# Variants of a minibinder against an archaeal threonyl-tRNA synthetase editing domain

The starting design is a helical minibinder of 66 residues that lies against the strands and adjoining loops of its target, an archaeal threonyl-tRNA synthetase editing domain-containing protein.

Target sequence: MRVLQLHCSEFGYEVKKETPVAEQPANPKEQQLEDVLVCFICYEKSDEGRTDEITKEFVENIKVDVSRIGCSSVLLYPYAHLSKNLGSPRRAKGFLNNLRQSLQKEGIEVHKSPFGWYKAFNLACIGHPLSEAYREF

Starting binder sequence: GVEETAARARELMYRNAPGDADIEIMREAAVLAKEAHDRTTNEEARIVLRNYHQIANGFYENRRRQ

In silico complex, binder last:
């Protein structure tokens, strides 16, 4: 799993066009968030068979990040462009839903953008030393 | 062409995202993504390239301030 993280003062997106693997319905079709840790997430072929392990590792990392930066919420943003070795769309959808649920159980306000849609977004990064990270799991 | 420029920006961004050497690479990725965006008429490509530009530029600006 590959993750790019940005702590944004503002992040907004709108769905524009479905792909063949779009989750239905696209809910929400648009969202505007302030003080959000945006996680651009790519589920990879090698993650299949170790999904529980990477879920635990990701959740622990996000708990630490939220504690250090003090953001208001986390956004899980499916982002297939981080890897050439994608996991199956069905498994990726389930994985992202499980991440959302696992973070919610930790008391974190979590949002998830629709899987498999082309989305346009705007962001404004905060620019502090902990405002960006890249991780491979 | 535009497709080659978009592919180069994408490759620069996700192969070179981590590390201190990446600040000038992220700047280059942002420039290439914007150039490709401005030259293409494909709607899906414009969405993707504009998004790449914002991500790459976001990393560049954050690291420039550090």
């Amino acid at each position: 799993m590959r993750v790019l993280q940005l702590h944004c003062s503002e992040f907004g997106y709108e769905v524009k066009k479905e792909t063949p693997v779009a989750e239905q319905p696209a809910n929400p079709k648009e969202q505007q968030l302030e003080d959000v840790l945006v996680c651009f997430i790519c589920y990879e072929k090698s993650d299949e068979g170790r999904t529980d392990e990477i879920t635990k590792e990701f959740v622990e990392n996000i708990k630490v990040d939220v504690s250090r930066i003090g953001c208001s919420s986390v956004l899980l943003y499916p982002y297939a462009h981080l890897s050439k070795n994608l996991g199956s769309p069905r498994r990726a959808k389930g994985f992202l839903n499980n991440l959302r649920q696992s973070l919610q159980k930790e008391g974190i306000e979590v949002h998830k953008s629709p899987f498999g849609w082309y989305k346009a977004f705007n962001l404004a990064c905060i620019g502090h030393p902990l405002s960006e990270a890249y991780r491979e799991f | 062409g535009v497709e080659e420029t978009a592919a180069r920006a994408r490759e620069l961004m996700y192969r070179n995202a981590p590390g201190d050497a990446d600040i000038e690479i992220m700047r280059e990725a942002a420039v290439l993504a914007k150039e490709a965006h401005d030259r293409t008429t494909n709607e899906e490509a414009r969405i993707v390239l504009r998004n790449y530009h914002q991500i790459a530029n976001g990393f560049y600006e954050n690291r420039r301030r550090q």

Binder helix 3 supplies most of the interface. At one end, its E44 forms a salt bridge with target K17. In the middle, binder R50, N51 and Q54 hydrogen-bond to the backbone of the target strand spanning K119 to L123, while binder I55 and F59 rest against hydrophobic side chains. At the other end, binder R63 pairs with target E132. Helix 1 adds contacts through Y14, A17 and P18. All structures and outcomes here are computed rather than measured, and real binding may differ.

Variant 1. N16->I replaces an asparagine in helix 1 that has no consistent contact with the target. With this mutation, the binder is predicted to hold the target far more firmly than the starting design does, and the variant becomes the running best. I16 also stays clear of the target, although binder R50 now touches target A120 and binder Q54 touches target N122. The site's own contacts do not explain the gain. Isoleucine may stabilize the helix or the binder's internal packing better than asparagine.

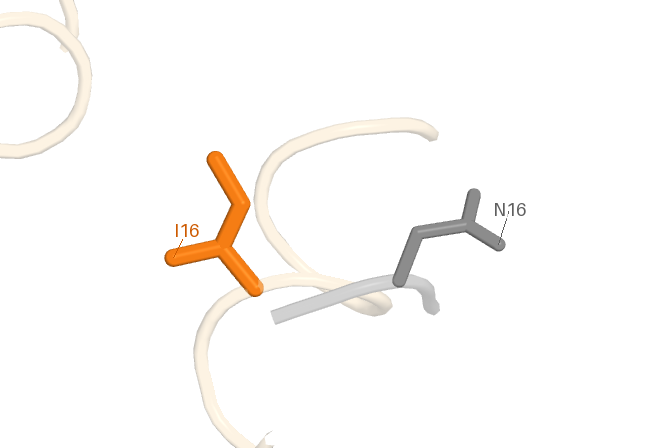
N16->I is shown with the old binder laid onto the new pose, the old side chain gray and the new one orange; target residues, blue in close-ups, are too distant to appear. Each close-up shows one of several predicted models, with close polar atoms joined by dashes; the text follows the consensus of the predictions, so the two can differ.

Variant 2. V48->A shortens a helix 3 side chain that sits against target H81 and Y118. If it is introduced, binding is expected to weaken, so V48 stays. Alanine only grazes H81 and no longer reaches Y118, which suggests that valine's two methyl groups usefully fill the space beside these rings.

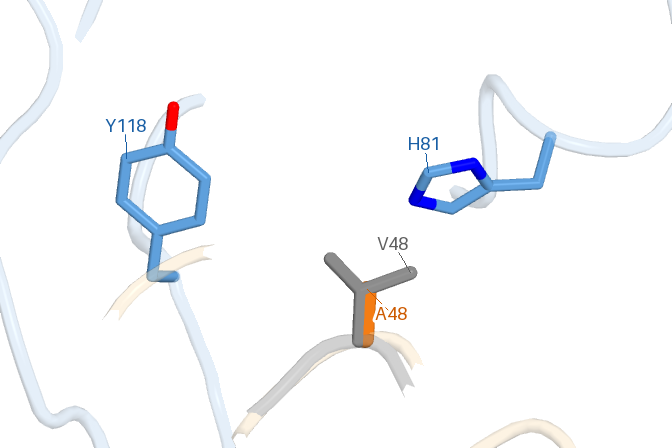
V48->A is shown with target H81 and Y118.

Variant 3. Y14->N/R50->M alters two helices. Binder Y14 lies against target L82 and K84, while binder R50 touches target A120 and hydrogen-bonds to N122 and the F121 backbone. Relative to the running best, the pair is predicted to leave complex formation about the same, and it is not kept. N14 merely brushes target H81, and M50 has no lasting partner. Neither original side chain appears essential, although opposing effects could be hidden in the pair.

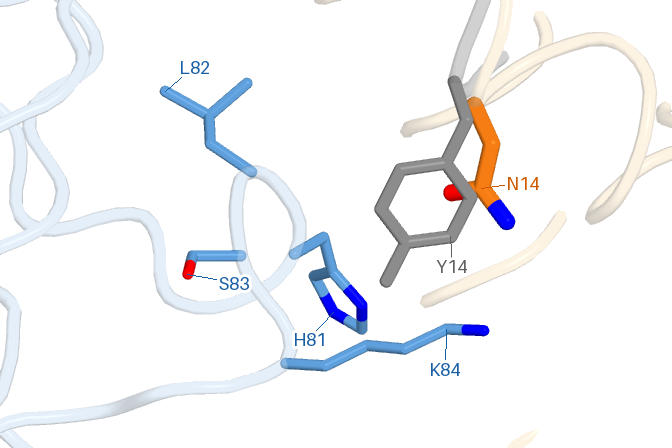
Y14->N is shown with target H81, L82, S83 and K84.

Variant 4. R65->K exchanges one positive residue for another late in helix 3, where the arginine hydrogen-bonds to the backbone of target C125 and touches G127. The variant is predicted to be about as able to bind as the running best, which keeps R65. Lysine maintains neither contact, so these peripheral interactions probably contribute little.

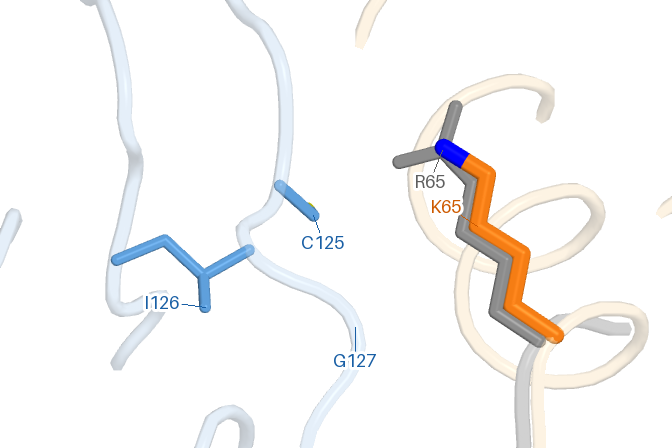
R65->K is shown with target C125, I126 and G127.

Variant 5. N51->D puts a carboxylate in place of an amide that hydrogen-bonds to the backbone of target K119 and F121 and rests against F121. With this mutation, the modelled binder holds the target far less firmly, and N51 is retained. D51 touches target Y79 and F121 but makes neither backbone bond. The bond from binder Y52 to target H81 also disappears, as do the contacts of binder R50 and Q54 with target A120 and N122, respectively. Asparagine can both donate and accept hydrogen bonds, which suits an exposed strand edge. Aspartate has a similar shape but no donor, and it probably brings a poorly compensated charge into the interface.

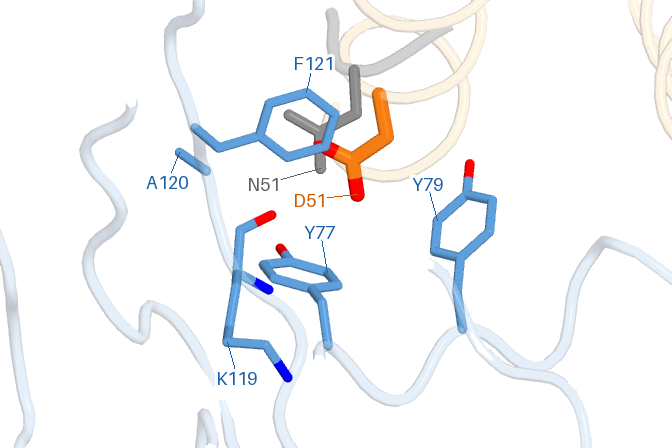
N51->D is shown with target Y77, Y79, K119, A120 and F121.

Variant 6. R63->N/Q66->L changes the binder's C-terminal end. R63 lies against target E132 and forms a salt bridge with it, while Q66 touches target H128 and bonds to its backbone. If both mutations are introduced, binding is expected to weaken greatly, and neither is carried forward. N63 scarcely reaches E132, and L66 rests on target H128 and P129 without the hydrogen bond. Elsewhere, binder Q54 gains contact with target L123 and binder R50 loses target A120. Loss of the charge pair is a plausible cause, but its effect cannot be separated from that of the change at position 66.

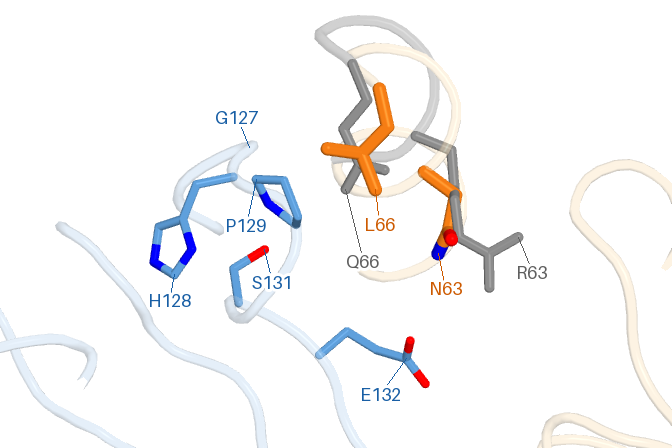
R63->N/Q66->L is shown with target G127, H128, P129, S131 and E132.

Variant 7. Q54->S shortens a helix 3 residue that lies along target F121 and N122 and hydrogen-bonds to the L123 backbone. Relative to the running best, the mutation is computed to disfavor complex formation, so Q54 remains. Serine still touches F121 and bonds to its backbone, but gives up N122 and L123. Glutamine's length probably matters because it covers more of the strand while carrying a polar group to L123.

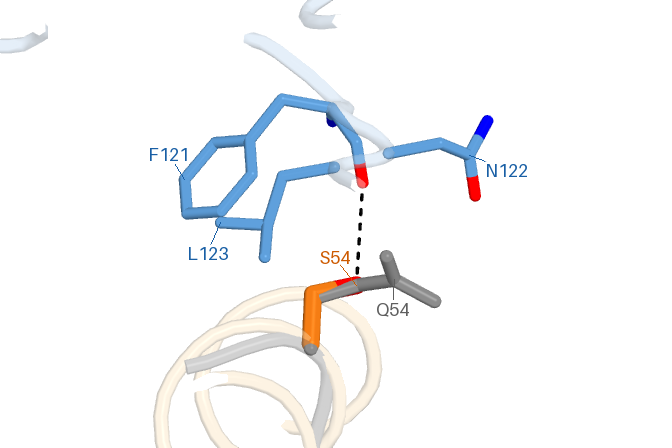
Q54->S is shown with target F121, N122 and L123.

Variant 8. F59->L replaces an aromatic ring in helix 3 that contacts target L4, L6 and E132. The mutation is predicted to leave the binder better able to bind, and it joins N16->I in the running best. Leucine keeps L6 and E132 but loses L4, so added contact does not account for the gain. A smaller hydrophobic side chain may fit this surface with less strain, and leucine also favors helix formation.

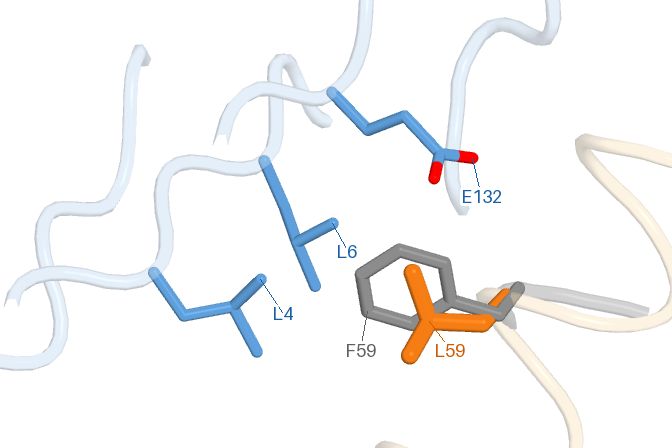
F59->L is shown with target L4, L6 and E132.

Variant 9. Y14->R substitutes arginine for the helix 1 tyrosine, which now lies along target L82, S83 and K84. With this mutation, the binder is predicted to hold the target less firmly, and Y14 stays. Arginine still reaches L82 and K84, but places its positive charge near that of K84. Repulsion is the likely penalty, consistent with the tolerance of an uncharged asparagine here in variant 3. A new contact between binder Q66 and target P129 does not appear to compensate.

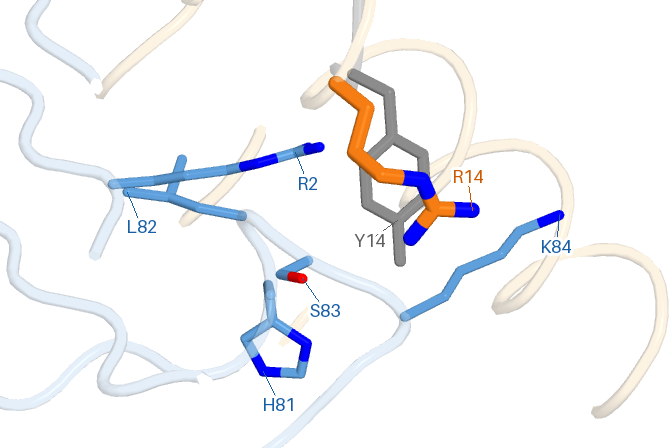
Y14->R is shown with target R2, H81, L82, S83 and K84.

Variant 10. E43->V removes a negative charge early in helix 3, where the glutamate makes only glancing contact with target K17. If it is introduced, binding is expected to stay about the same, and the running best is unchanged. Valine finds no regular partner on the target. Elsewhere, binder L59 gains target L4 and binder R50 loses target A120. Position 43 seems too peripheral for its charge to matter much.

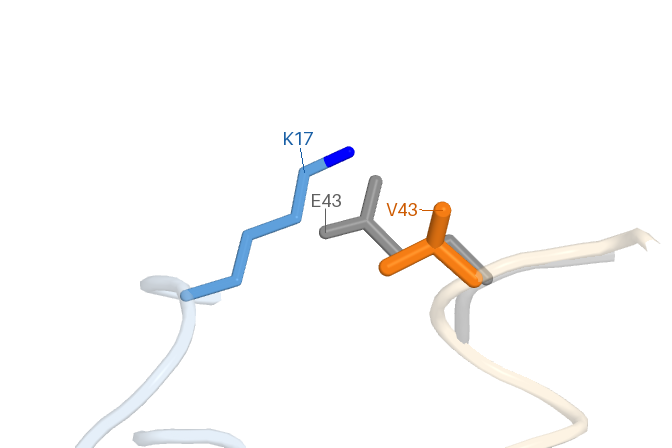
E43->V is shown with target K17.

Variant 11. I55->Y enlarges the helix 3 residue seated among target F40, Y79 and F121. Relative to the running best, the mutation is predicted to disfavor complex formation strongly, and I55 is kept. The variant cannot be placed reliably on the target, so its contacts are unknown. The aromatic cluster that accommodates isoleucine probably lacks room for a longer, rigid ring with a polar hydroxyl.

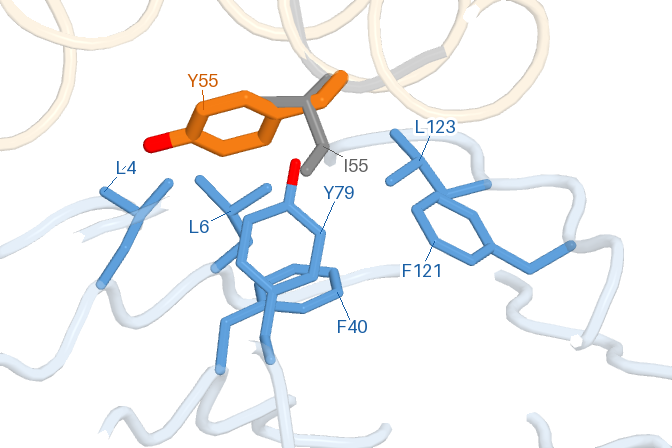
I55->Y is laid onto the earlier design's pose, with target L4, L6, F40, Y79, F121 and L123.

Variant 12. N51->I puts a branched hydrocarbon in place of the amide bonded to the backbone of target K119 and F121. This variant is predicted to be far less able to bind and is set aside. No dependable arrangement of the complex emerges. Isoleucine's side chain cannot form hydrogen bonds, so this result and that of N51->D suggest that the strand needs the amide, for which hydrophobic bulk is no substitute.

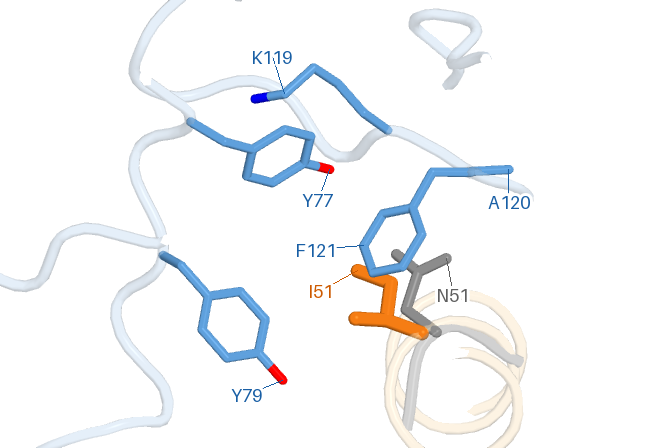
N51->I is laid onto the earlier design's pose, with target Y77, Y79, K119, A120 and F121.

Variant 13. Y14->V/N62->F changes the tyrosine beside target L82, S83 and K84, together with an asparagine late in helix 3. Binder N62 touches target C125 and G127 and hydrogen-bonds to S131, E132 and the G127 backbone. With both mutations, the modelled binder holds the target less firmly, and neither is adopted. V14 retains only L82, while F62 lies against target G127, H128, P129 and E132 without hydrogen bonds. Target A120 trades its contact with binder R50 for one with I47. Binder R63 loses its close packing against E132, and binder R65 loses its bond to the C125 backbone. Disruption of the polar network around position 62 is a reasonable explanation, but the smaller residue at position 14 may contribute.

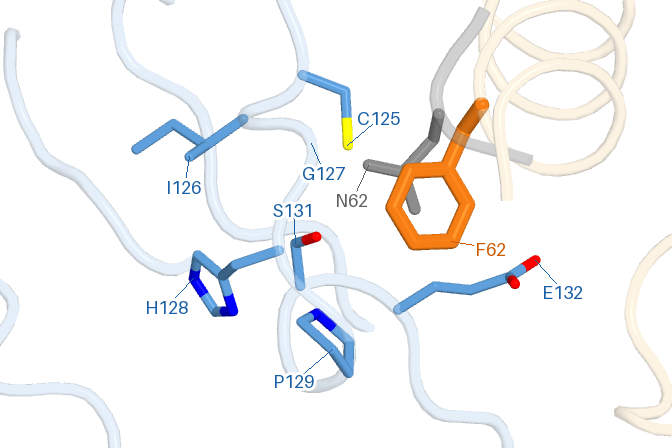
N62->F is shown with target C125 through P129, S131 and E132.

Variant 14. L59->N exchanges the leucine against target L6 and E132 for a polar residue of similar size. If it is introduced, binding is expected to weaken greatly, so L59 remains. The binder's placement becomes too uncertain to assign contacts. Since phenylalanine and leucine both support a modelled complex, the site probably needs a nonpolar side chain to cover target L6.

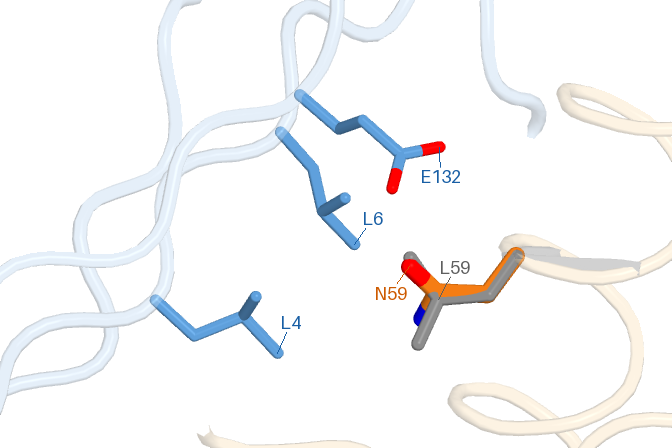
L59->N is laid onto the earlier design's pose, with target L4, L6 and E132.

Variant 15. E43->D/N51->V shortens the glutamate that brushes target K17 and replaces the asparagine bonded to the backbone of target K119 and F121. Relative to the running best, the pair is computed to disfavor complex formation strongly and is not kept. There is no trustworthy bound structure from which to read contacts. Earlier changes at position 51 cast suspicion on valine, which lacks the amide, although this variant alone cannot separate the mutations.

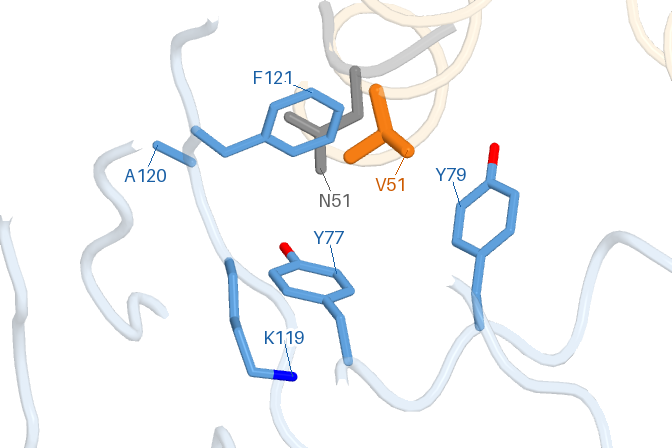
N51->V is shown with target Y77, Y79, K119, A120 and F121.

Variant 16. E43->D is now made alone, shortening the side chain that lightly touches target K17 while preserving its charge. The binder is predicted to remain about as able to bind, and E43 is retained. Aspartate makes no persistent contact with the target. This agrees with the tolerance of valine at position 43 and points to N51->V as the cause of the loss in variant 15.

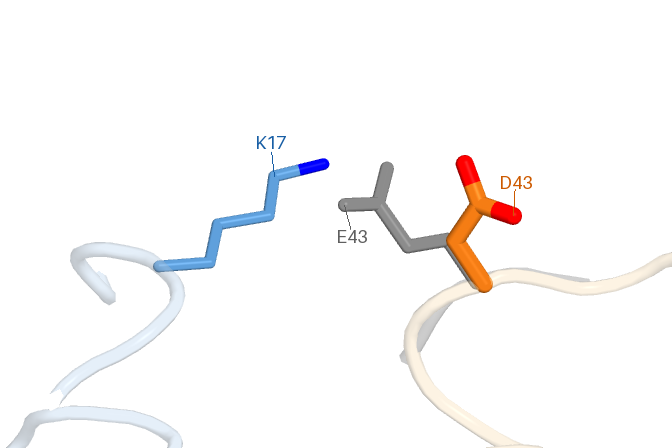
E43->D is shown with target K17.

Variant 17. P18->A/R50->H replaces a helix 1 proline, which contacts target Y134 in the starting design, and the arginine that touches target A120 and bonds to the F121 backbone. With this pair, the binder is predicted to hold the target more firmly, and the variant becomes the running best. A18 only skims target R2, while H50 keeps the F121 backbone bond and adds one to target N122. Binder A17, I47 and I55 gain contacts with target L82, A120 and L4, respectively. Alanine may regularize helix 1, and histidine may present its polar groups to the strand more compactly, but neither mutation can be credited alone.

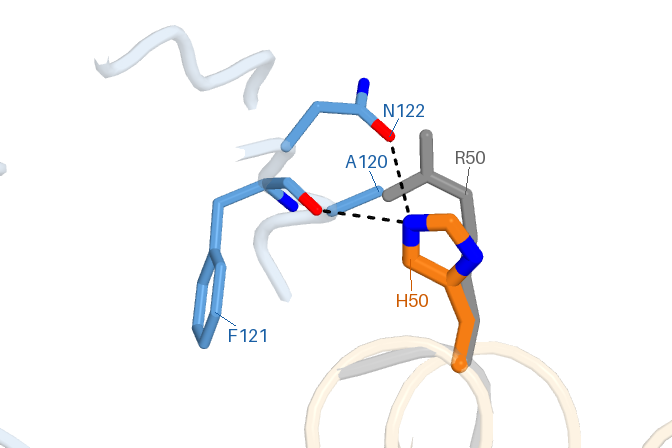
R50->H is shown with target A120, F121 and N122.

The best design overall is variant 17, which carries N16->I/P18->A/R50->H/F59->L relative to the start. It is predicted to bind far better than the starting design, and its interface is modelled with confidence.

Final binder sequence: GVEETAARARELMYRIAAGDADIEIMREAAVLAKEAHDRTTNEEARIVLHNYHQIANGLYENRRRQ

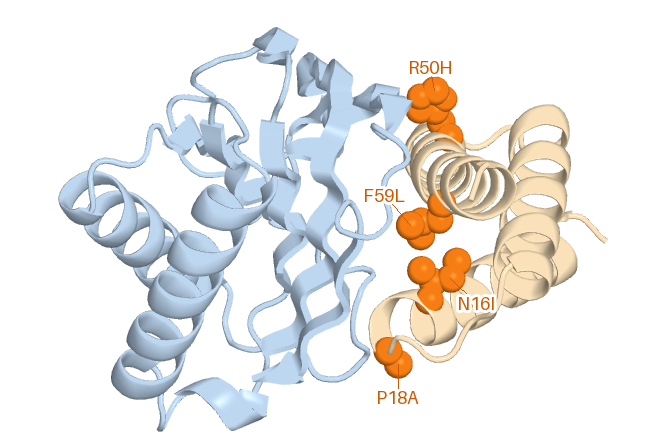
The whole final complex is shown with the target pale blue, the binder pale orange and the side chains that differ from the start as orange spheres.

For this target, the predictions favor a helix that combines hydrogen bonds to a strand backbone with closely fitted hydrophobic side chains. Binder positions 51, 55 and 59 are central. Position 51 calls for asparagine to pair with the backbone of target K119 and F121. Position 55 suits isoleucine among target F40, Y79 and F121, and position 59 needs a hydrophobe over target L6, with leucine preferred to phenylalanine. Valine at 48 and glutamine at 54 support this center. Paired mutations suggest, less directly, keeping the hydrogen bonds of binder N62 and the salt bridge from binder R63 to target E132, along with binder Q66. Isoleucine at 16 is favored despite lying outside the interface, as is alanine at 18 together with histidine at 50, whereas positions 43 and 65 tolerate the substitutions tried.

The predictions disfavor an acidic or hydrophobic residue at binder position 51, a large aromatic at 55, a polar residue at 59, shortened side chains at 48 and 54, and a positive charge at 14 beside target K84.